# Designing a minibinder against a Thermocladium DUF3006 protein

The starting design is an 89-residue helical minibinder that lies against a DUF3006 domain-containing protein from Thermocladium. All structures and outcomes here are computed predictions, untested by experiment.

Target: MDMDEEVPYKRLIELVNADPAYSMVEDGIRVEIIFNPPSRGEAMGVGEDEEERPVLRIVGERRGDVVVLREAWVEDAMGERRRMDLSELELWIQSLTNR

Starting binder: SREEERELLERVMRKIKEVLGEDDKEAIEGLKEIAEEVIKERIKDPEELAKIHERIRRILEKKGIDPDKILLVQFLILMALLMVARMEQ

Computed backbone of the complex, before any changes:
Amino acid sequence: MDMDEEVPYKRLIELVNADPAYSMVEDGIRVEIIFNPPSRGEAMGVGEDEEERPVLRIVGERRGDVVVLREAWVEDAMGERRRMDLSELELWIQSLTNR
Amino acid sequence: SREEERELLERVMRKIKEVLGEDDKEAIEGLKEIAEEVIKERIKDPEELAKIHERIRRILEKKGIDPDKILLVQFLILMALLMVARMEQ
């Protein structure tokens, strides 16, 4: 599956600043967007923290003002990963682009 | 517009049904109500967002749904919020 989808870097920054379920990890040009919804207690810093939960990890490469999406994974609490088709992110990508 | 919001809801619910299947009508209806609320109220408060995620989790855990599918449904419903926010610009 060779769909090259681009998302403006500024929109990703806005996303992670606006929604606590999202975080961003950058290492060089590698950008990872992590979706891990907090519980109400975790959002307020007072946890009914259960076991680790799966996360959605969206991996891309920064190219100037955009991030080119390369892959996405669902990772369970044990760290095992299952690949997710980027086509499943079409609506998410659309929400972050100017189209 | 109101029509764009209804189309968004339909797209989100279609994707949710692809993740969960359509057999559990009760769960689907409960998730639709949450998605409608998210789209209608443009929820931005982190505490309220956390409550939304908890409601989704509770509905689906009660039905024995795999945690990774619950994550995907949470993602899809919160994606609706992103789409609604763009409609305001």
């Amino acid at each position: 599956m060779d769909m090259d989808e681009e998302v403006p870097y500024k929109r990703l920054i806005e996303l992670v600043n606006a929604d606590p379920a999202y975080s961003m990890v950058e290492d060089g040009i590698r950008v990872e967007i992590i979706f891990n919804p907090p519980s109400r207690g975790e959002a307020m810093g007072v946890g009914e923290d259960e076991e680790e939960r799966p996360v959605l990890r969206i991996v891309g490469e920064r190219r100037g003002d955009v991030v080119v999406l390369r892959e996405a994974w669902v990772e369970d609490a044990m760290g095992e990963r299952r690949r997710m088709d980027l086509s499943e992110l079409e609506l998410w990508i659309q929400s972050l682009t100017n189209r | 517009s109101r029509e764009e919001e209804r189309e968004l809801l339909e797209r989100v619910m279609r994707k949710i049904k692809e993740v969960l299947g359509e057999d559990d009508k009760e769960a689907i209806e409960g998730l639709k109500e949450i998605a409608e609320e998210v789209i209608k109220e443009r929820i931005k408060d982190p505490e309220e967002l956390a409550k939304i995620h908890e409601r989704i989790r509770r509905i689906l855990e009660k039905k024995g749904i795999d945690p990774d599918k619950i994550l995907l449904v949470q993602f899809l419903i919160l994606m609706a919020l992103l789409m609604v926010a763009r409609m305001e610009q």

The binder's fourth helix makes most of the contact. Its Leu71 and Phe75 rest on target strand residues Phe35 and Leu56, while its Met79 and Met83 meet the target helix carrying Leu91. The binder's third helix lies beside target Pro20, Pro37 and Arg40, and its first helix also reaches target Leu91.

Each trial mutates the baseline, meaning the best design so far.

## Trial 1: H53Y/D68E/F75L

Q: Does H53Y/D68E/F75L improve or worsen predicted binding?

A: It improves it, and becomes the baseline. Binder His53 touches only target Pro37, whereas the larger Tyr53 also covers target Ala21 and Phe35 and hydrogen-bonds to target Asp19. Binder Glu68 keeps the salt bridge to target Arg82. Binder Leu75 holds target Phe35 and Leu56 but gives up Leu89 and Trp92. The tyrosine is a plausible contributor, though no mutation is isolated.

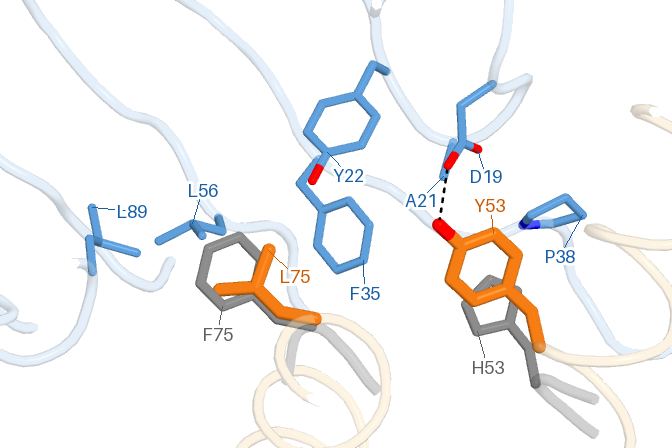
H53Y and F75L near target Asp19, Phe35 and Leu56, with old side chains gray, new ones orange and target residues blue. These views use one predicted model apiece and draw its polar contacts as dashes; some don't hold up in repeat predictions, and the text doesn't count them.

## Trial 2: M79Y

Q: Would M79Y strengthen the modelled grip on the target?

A: No, the predicted grip is far weaker. Binder Met79, in the fourth helix, lies against target Leu91 and Trp92. Tyrosine keeps Leu91 but trades Trp92 for Ser95. A rigid ring may be too bulky where flexible methionine fits.

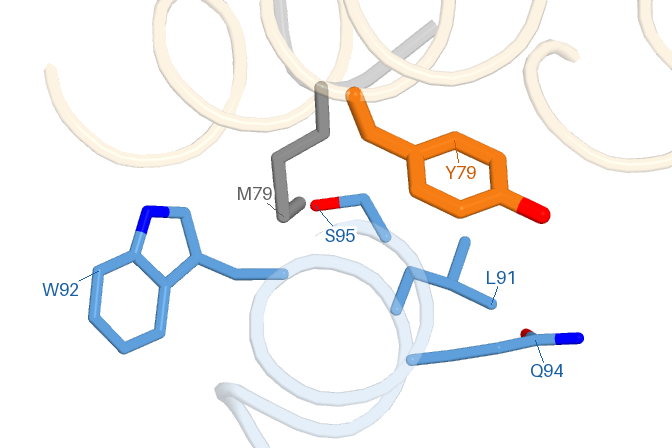
M79Y beside target Leu91, Trp92 and Ser95.

## Trial 3: P67I/L72F/L75V

Q: Is the P67I/L72F/L75V variant predicted to bind more strongly?

A: No, it appears to bind far more weakly. In the baseline's fourth helix, Pro67 meets target Pro54, Leu72 meets target Met84, and Leu75 meets target Phe35 and Leu56. The variant cannot be placed reliably on the target, so there are no new contacts to explain the loss.

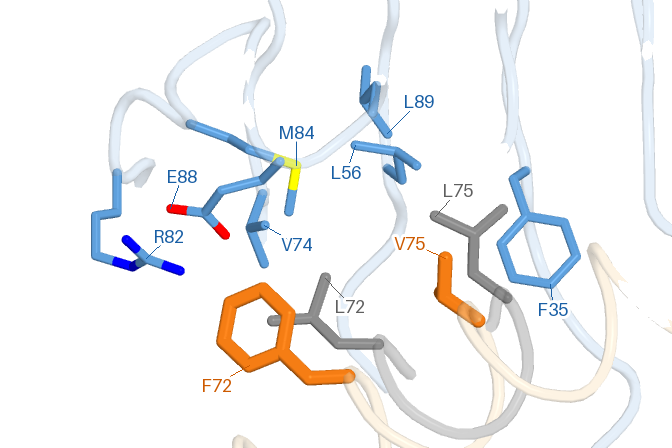
L75V and L72F with target Phe35, Leu56 and Met84.

## Trial 4: L82R

Q: Is L82R expected to help or hurt binding?

A: It is predicted to help, and joins the baseline. Binder Leu82, late in the fourth helix, touches target Leu15 and Ser95. Arginine retains both, reaches target Leu96 and hydrogen-bonds to Ser95. Its long carbon stem can pack like leucine while its tip serves a polar partner, which probably suits this mixed surface.

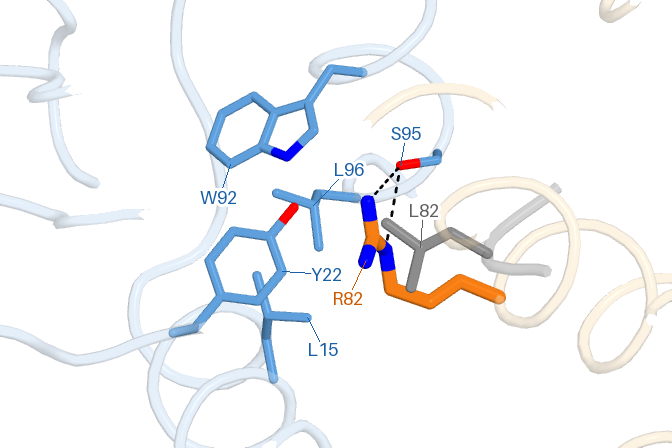
L82R among target Leu15, Ser95 and Leu96.

## Trial 5: R11F/K44R/L71I

Q: Would R11F/K44R/L71I tighten the binder's predicted hold?

A: No, it loosens the modelled hold greatly. In the binder's first helix, Phe11 exchanges arginine's hydrogen bond to target Gln94 for contact with target Leu91. Binder loop residue Lys44 only grazes target Ala18, and arginine finds no lasting partner. Binder Ile71 keeps leucine's contacts except target Pro54. The blame cannot be assigned to one mutation.

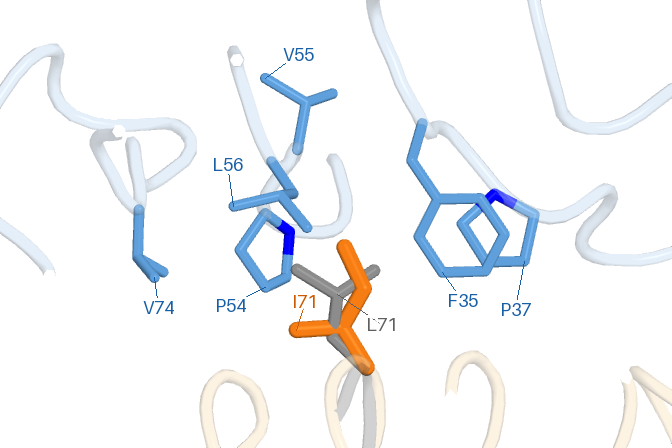
L71I with target Phe35, Pro37, Pro54 and Leu56.

## Trial 6: L75V

Q: Is the L75V variant predicted to be a stronger binder?

A: No, it appears much weaker. Binder Leu75 spans target Phe35, Leu56 and Trp92 in the current baseline, but the shorter valine reaches only Phe35. Being hydrophobic is evidently not enough: valine probably leaves a gap, and it also favors helices less. This mutation may account for much of the loss in trial 3.

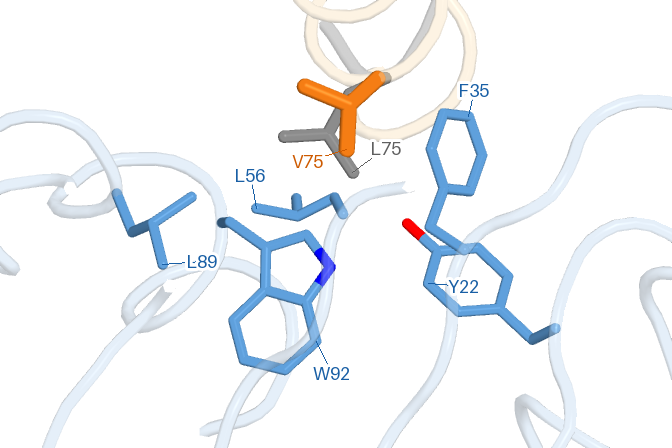
L75V facing target Phe35, Leu56 and Trp92.

## Trial 7: E54A/E61R/P67A

Q: Does E54A/E61R/P67A make computed binding better or worse?

A: Neither; the prediction looks neutral, and the baseline stays. Binder Glu54 and Glu61, in the third helix, both form salt bridges with target Arg40. Ala54 merely touches that arginine, and Arg61 has no stable partner. Binder Ala67 meets target Pro54 as proline does. The salt bridges seem dispensable, perhaps because water competes for exposed charges.

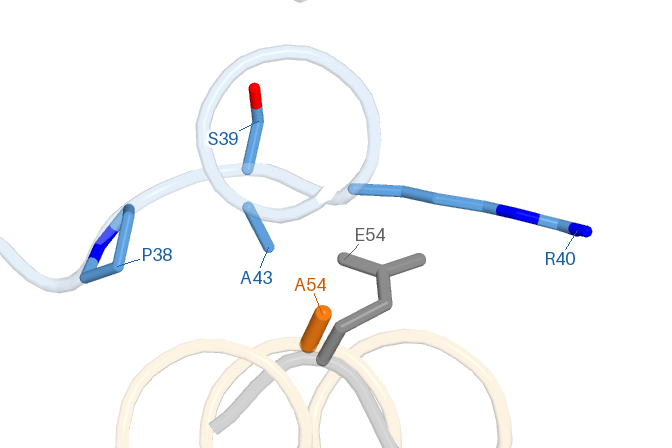
E54A next to target Ser39 and Arg40.

## Trial 8: L71E

Q: Would L71E give a firmer grip in the model?

A: No, the predicted grip weakens sharply. Binder Leu71 nestles among target Phe35, Pro37, Pro54, Val55 and Leu56. Glutamate keeps only the prolines, and binder Leu75 also loses target Leu56. The likely cause is a charge placed in a hydrophobic patch, where nothing repays the cost of shedding water.

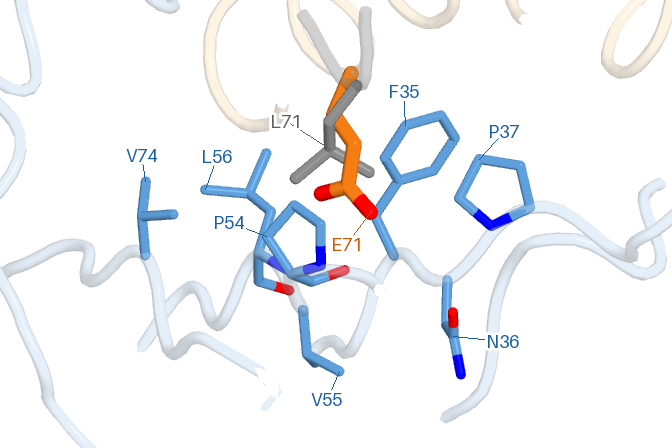
L71E amid target Phe35, Pro37, Pro54, Val55 and Leu56.

## Trial 9: R11Q/E61S/R86Y

Q: Is R11Q/E61S/R86Y predicted to bind the target more strongly?

A: No, it appears comparable and is not kept. Binder Gln11 touches target Leu91 instead of bonding to target Gln94, and binder Ser61 drops the salt bridge to target Arg40. At the end of the binder's fourth helix, Tyr86 replaces hydrogen bonds to the backbone of target Ser95 and Thr97 with packing against target Arg11 and Asn98. These outlying polar links seem replaceable.

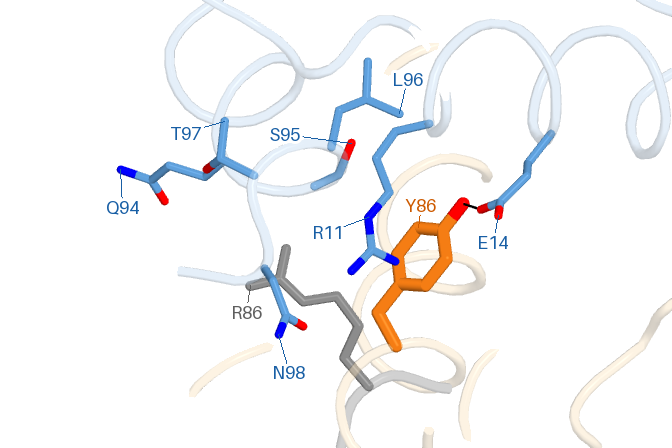
R86Y near target Arg11, Ser95, Thr97 and Asn98.

## Trial 10: L49M/L75R/R82Q

Q: Does L49M/L75R/R82Q raise or lower predicted affinity?

A: It lowers it. Binder Met49 adds target Ala18 to leucine's contacts with target Asp19 and Pro20. However, binder Arg75 loses target Leu56 and Trp92, and binder Gln82 keeps only target Leu15, forfeiting the hydrogen bond to target Ser95. A charge in the hydrophobic patch and a shorter reach at position 82 could each contribute.

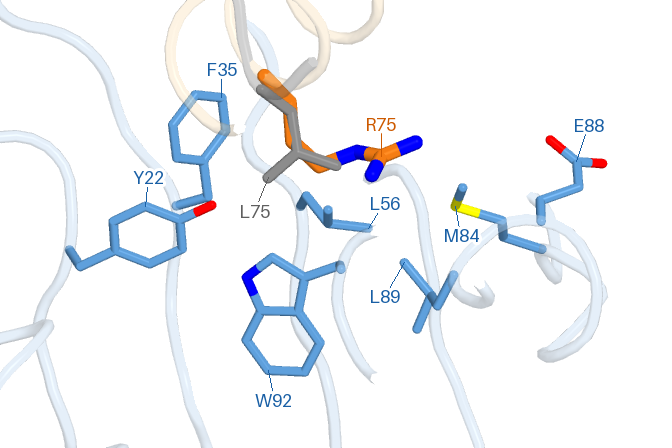
L75R by target Phe35, Leu56 and Trp92.

## Trial 11: L49R

Q: Would L49R strengthen the computed grip?

A: No, the predicted grip weakens. Binder Leu49, in the third helix, rests against target loop residues Asp19 and Pro20. Arginine replaces that packing with a salt bridge to Asp19, while binder Ala50 loses target Pro38. The charge pair apparently does not make up for the lost fit.

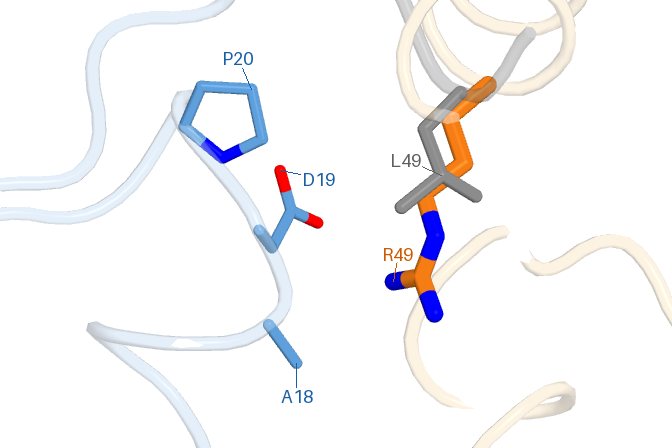
L49R alongside target Asp19 and Pro20.

## Trial 12: K44S/R57E/R82L

Q: Is the K44S/R57E/R82L variant expected to bind more tightly?

A: No, it appears to bind more weakly. Binder Ser44, like lysine, only brushes target Ala18. Binder Glu57 turns a like-charge encounter with target Arg53 into a salt bridge, and its backbone hydrogen-bond partner shifts from target Pro38 to Arg40. Binder Leu82 preserves the packing but cannot hydrogen-bond to target Ser95. Undoing the gain of trial 4 is a likely cause.

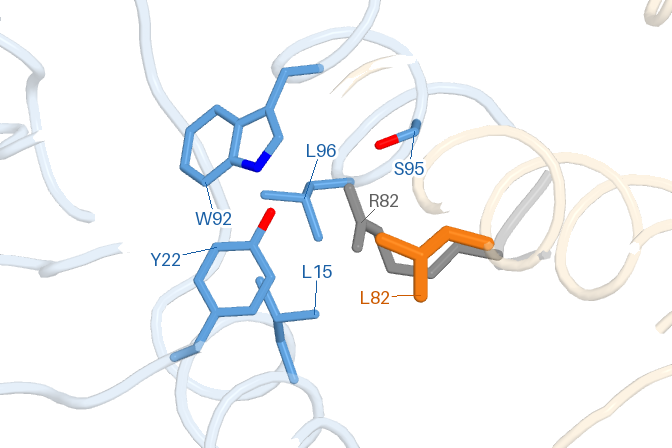
R82L with target Leu15, Ser95 and Leu96.

## Trial 13: E54I/E68D/L71I

Q: Does E54I/E68D/L71I improve or worsen modelled binding?

A: Neither; it looks neutral, so the baseline stands. Binder Ile54 leaves target Arg40 for Ser39. Binder Asp68 loses target Pro54 but keeps the salt bridge to target Arg82. Binder Ile71 retains all of leucine's contacts, suggesting that isoleucine can fit here and need not explain trial 5. Binder Arg82 also loses its hydrogen bond to target Ser95, so that bond alone may not be decisive.

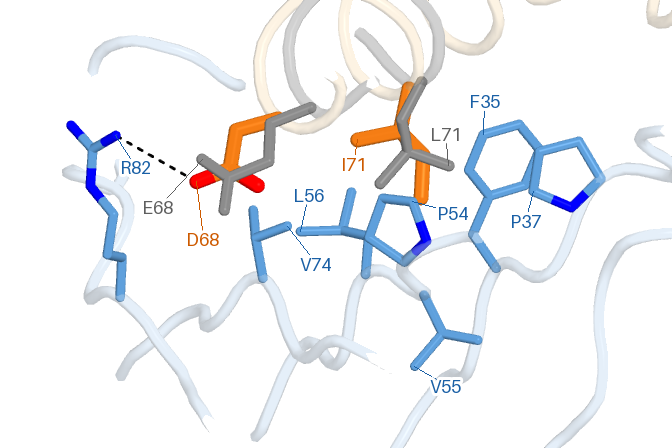
L71I and E68D near target Phe35, Pro54, Val74 and Arg82.

## Trial 14: A50V/E54V/M79S

Q: Would A50V/E54V/M79S firm up the predicted grip?

A: Yes, modelled binding strengthens, and all these mutations enter the baseline. Binder Val50 offers more hydrophobic surface to alanine's partners, target Pro38 and Ala43. Binder Val54 touches target Arg40 without glutamate's polar bonds. Binder Ser79 keeps only target Leu91, while binder Leu76 gains Leu91 and binder Lys15 forms a salt bridge with target Glu90. A smaller residue at 79 may let the helices settle together, but the credit cannot be divided.

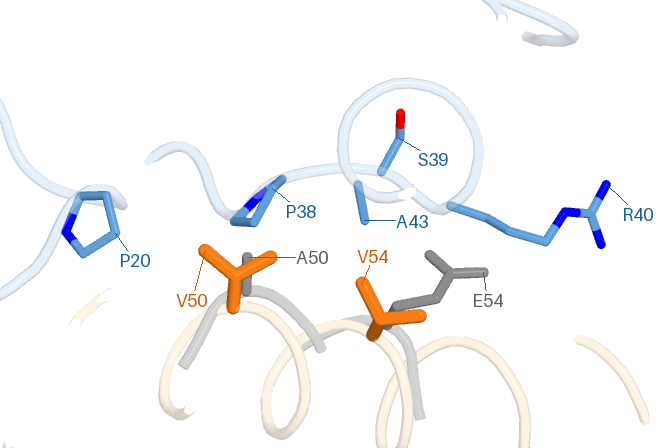
E54V and A50V against target Pro38, Arg40 and Ala43.

## Trial 15: Y53P/E68L/M83L

Q: Is Y53P/E68L/M83L predicted to bind more strongly?

A: No, it appears weaker. Binder Pro53 keeps target Pro37 and Pro38 but loses tyrosine's contacts with target Ala21 and Phe35 and its hydrogen bond to target Asp19. Proline may also distort the third helix. Binder Leu68 loses target Pro54, while binder Leu83 matches methionine's contacts. Position 53 is the leading suspect, though it is not changed alone.

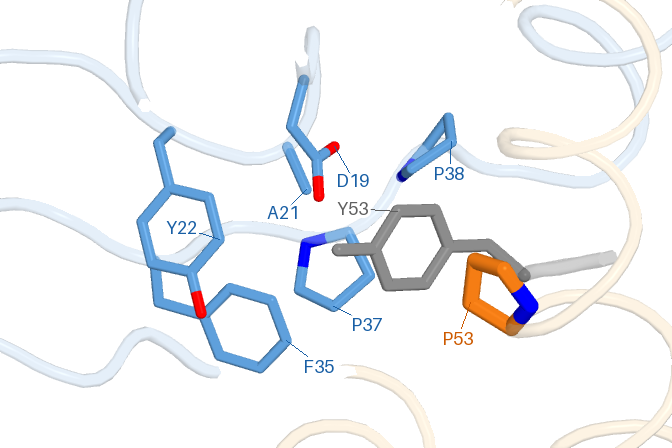
Y53P near target Asp19, Ala21, Phe35 and Pro37.

## Trial 16: R57E/L71W/M83H

Q: Does R57E/L71W/M83H help or harm computed binding?

A: It harms the prediction severely. Binder Glu57 leaves target Arg53, touching target Ser39 and bonding to the backbone of target Arg40. Binder His83 adds hydrogen bonds to the backbone of target Leu91 and Ser95. Binder Trp71 gains target Val74 but loses Val55 and Leu56, and binder Glu68 and Leu72 lose contacts too. The large ring may pry this region apart, outweighing the new bonds.

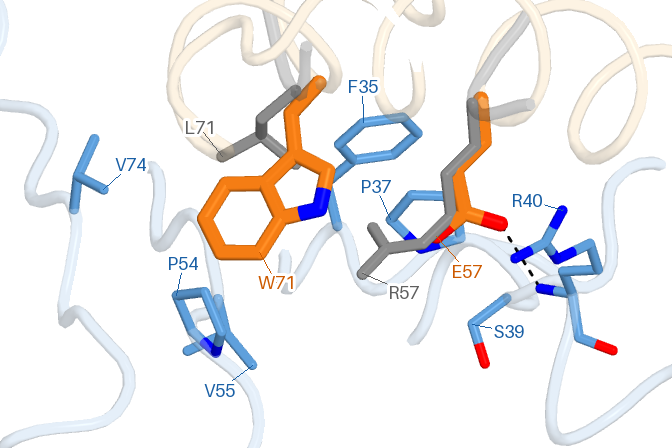
L71W and R57E with target Phe35, Ser39, Arg40 and Val74.

## Trial 17: L76V

Q: Would L76V strengthen the modelled hold on the target?

A: No, predicted binding stays roughly where it is, and the baseline is unchanged. Binder Leu76, in the fourth helix, rests on target Leu91, which valine scarcely reaches. Binder Ser79 and Met83 also lose Leu91. The contacts do not explain why this costs so little.

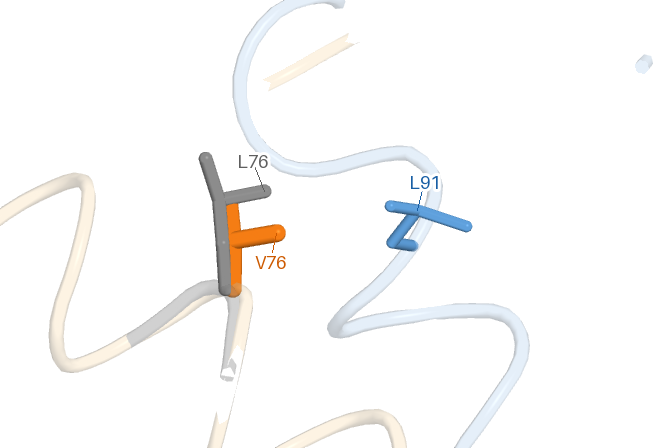
L76V opposite target Leu91.

## The resulting design

The best design comes from trial 14 and carries A50V/H53Y/E54V/D68E/F75L/M79S/L82R. It is predicted to bind far better than the start, with a confidently modelled interface.

Final binder: SREEERELLERVMRKIKEVLGEDDKEAIEGLKEIAEEVIKERIKDPEELVKIYVRIRRILEKKGIDPEKILLVQLLILSALRMVARMEQ

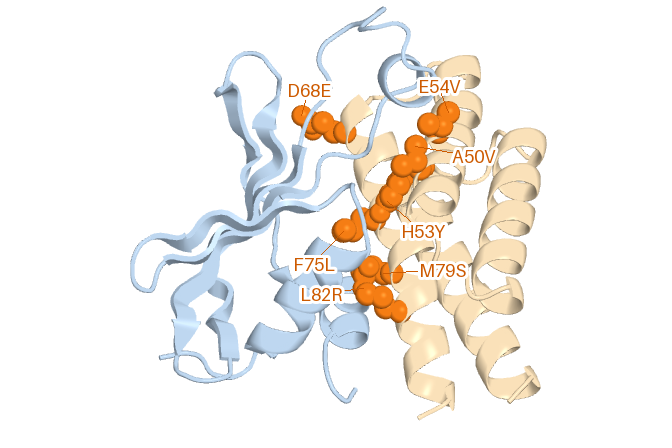
The final complex, with the target pale blue, the binder pale orange and side chains that differ from the start as orange spheres.

## What this target wants from a binder

The predictions favor well-fitted hydrophobic residues on the patch around target Phe35 and Leu56. Binder positions 71 and 75 carry this part of the interface, and leucine suits both. Glutamate at 71 and valine at 75 are each very costly alone. Tryptophan at 71 and arginine at 75 appear only in losing combinations, while isoleucine at 71 can be tolerated.

Around that patch, the predictions favor side chains that offer both packing and a polar tip: arginine at binder position 82, against target Leu15 and Ser95, and probably tyrosine at 53, between target Asp19 and Phe35. Binder position 49 prefers leucine to arginine. Serine at 79 and valines at 50 and 54 are favored as a group, whereas tyrosine at 79 is best avoided.

Outlying polar contacts, such as salt bridges to target Arg40, appear expendable, and the predictions discourage giving up close packing to gain a charge pair.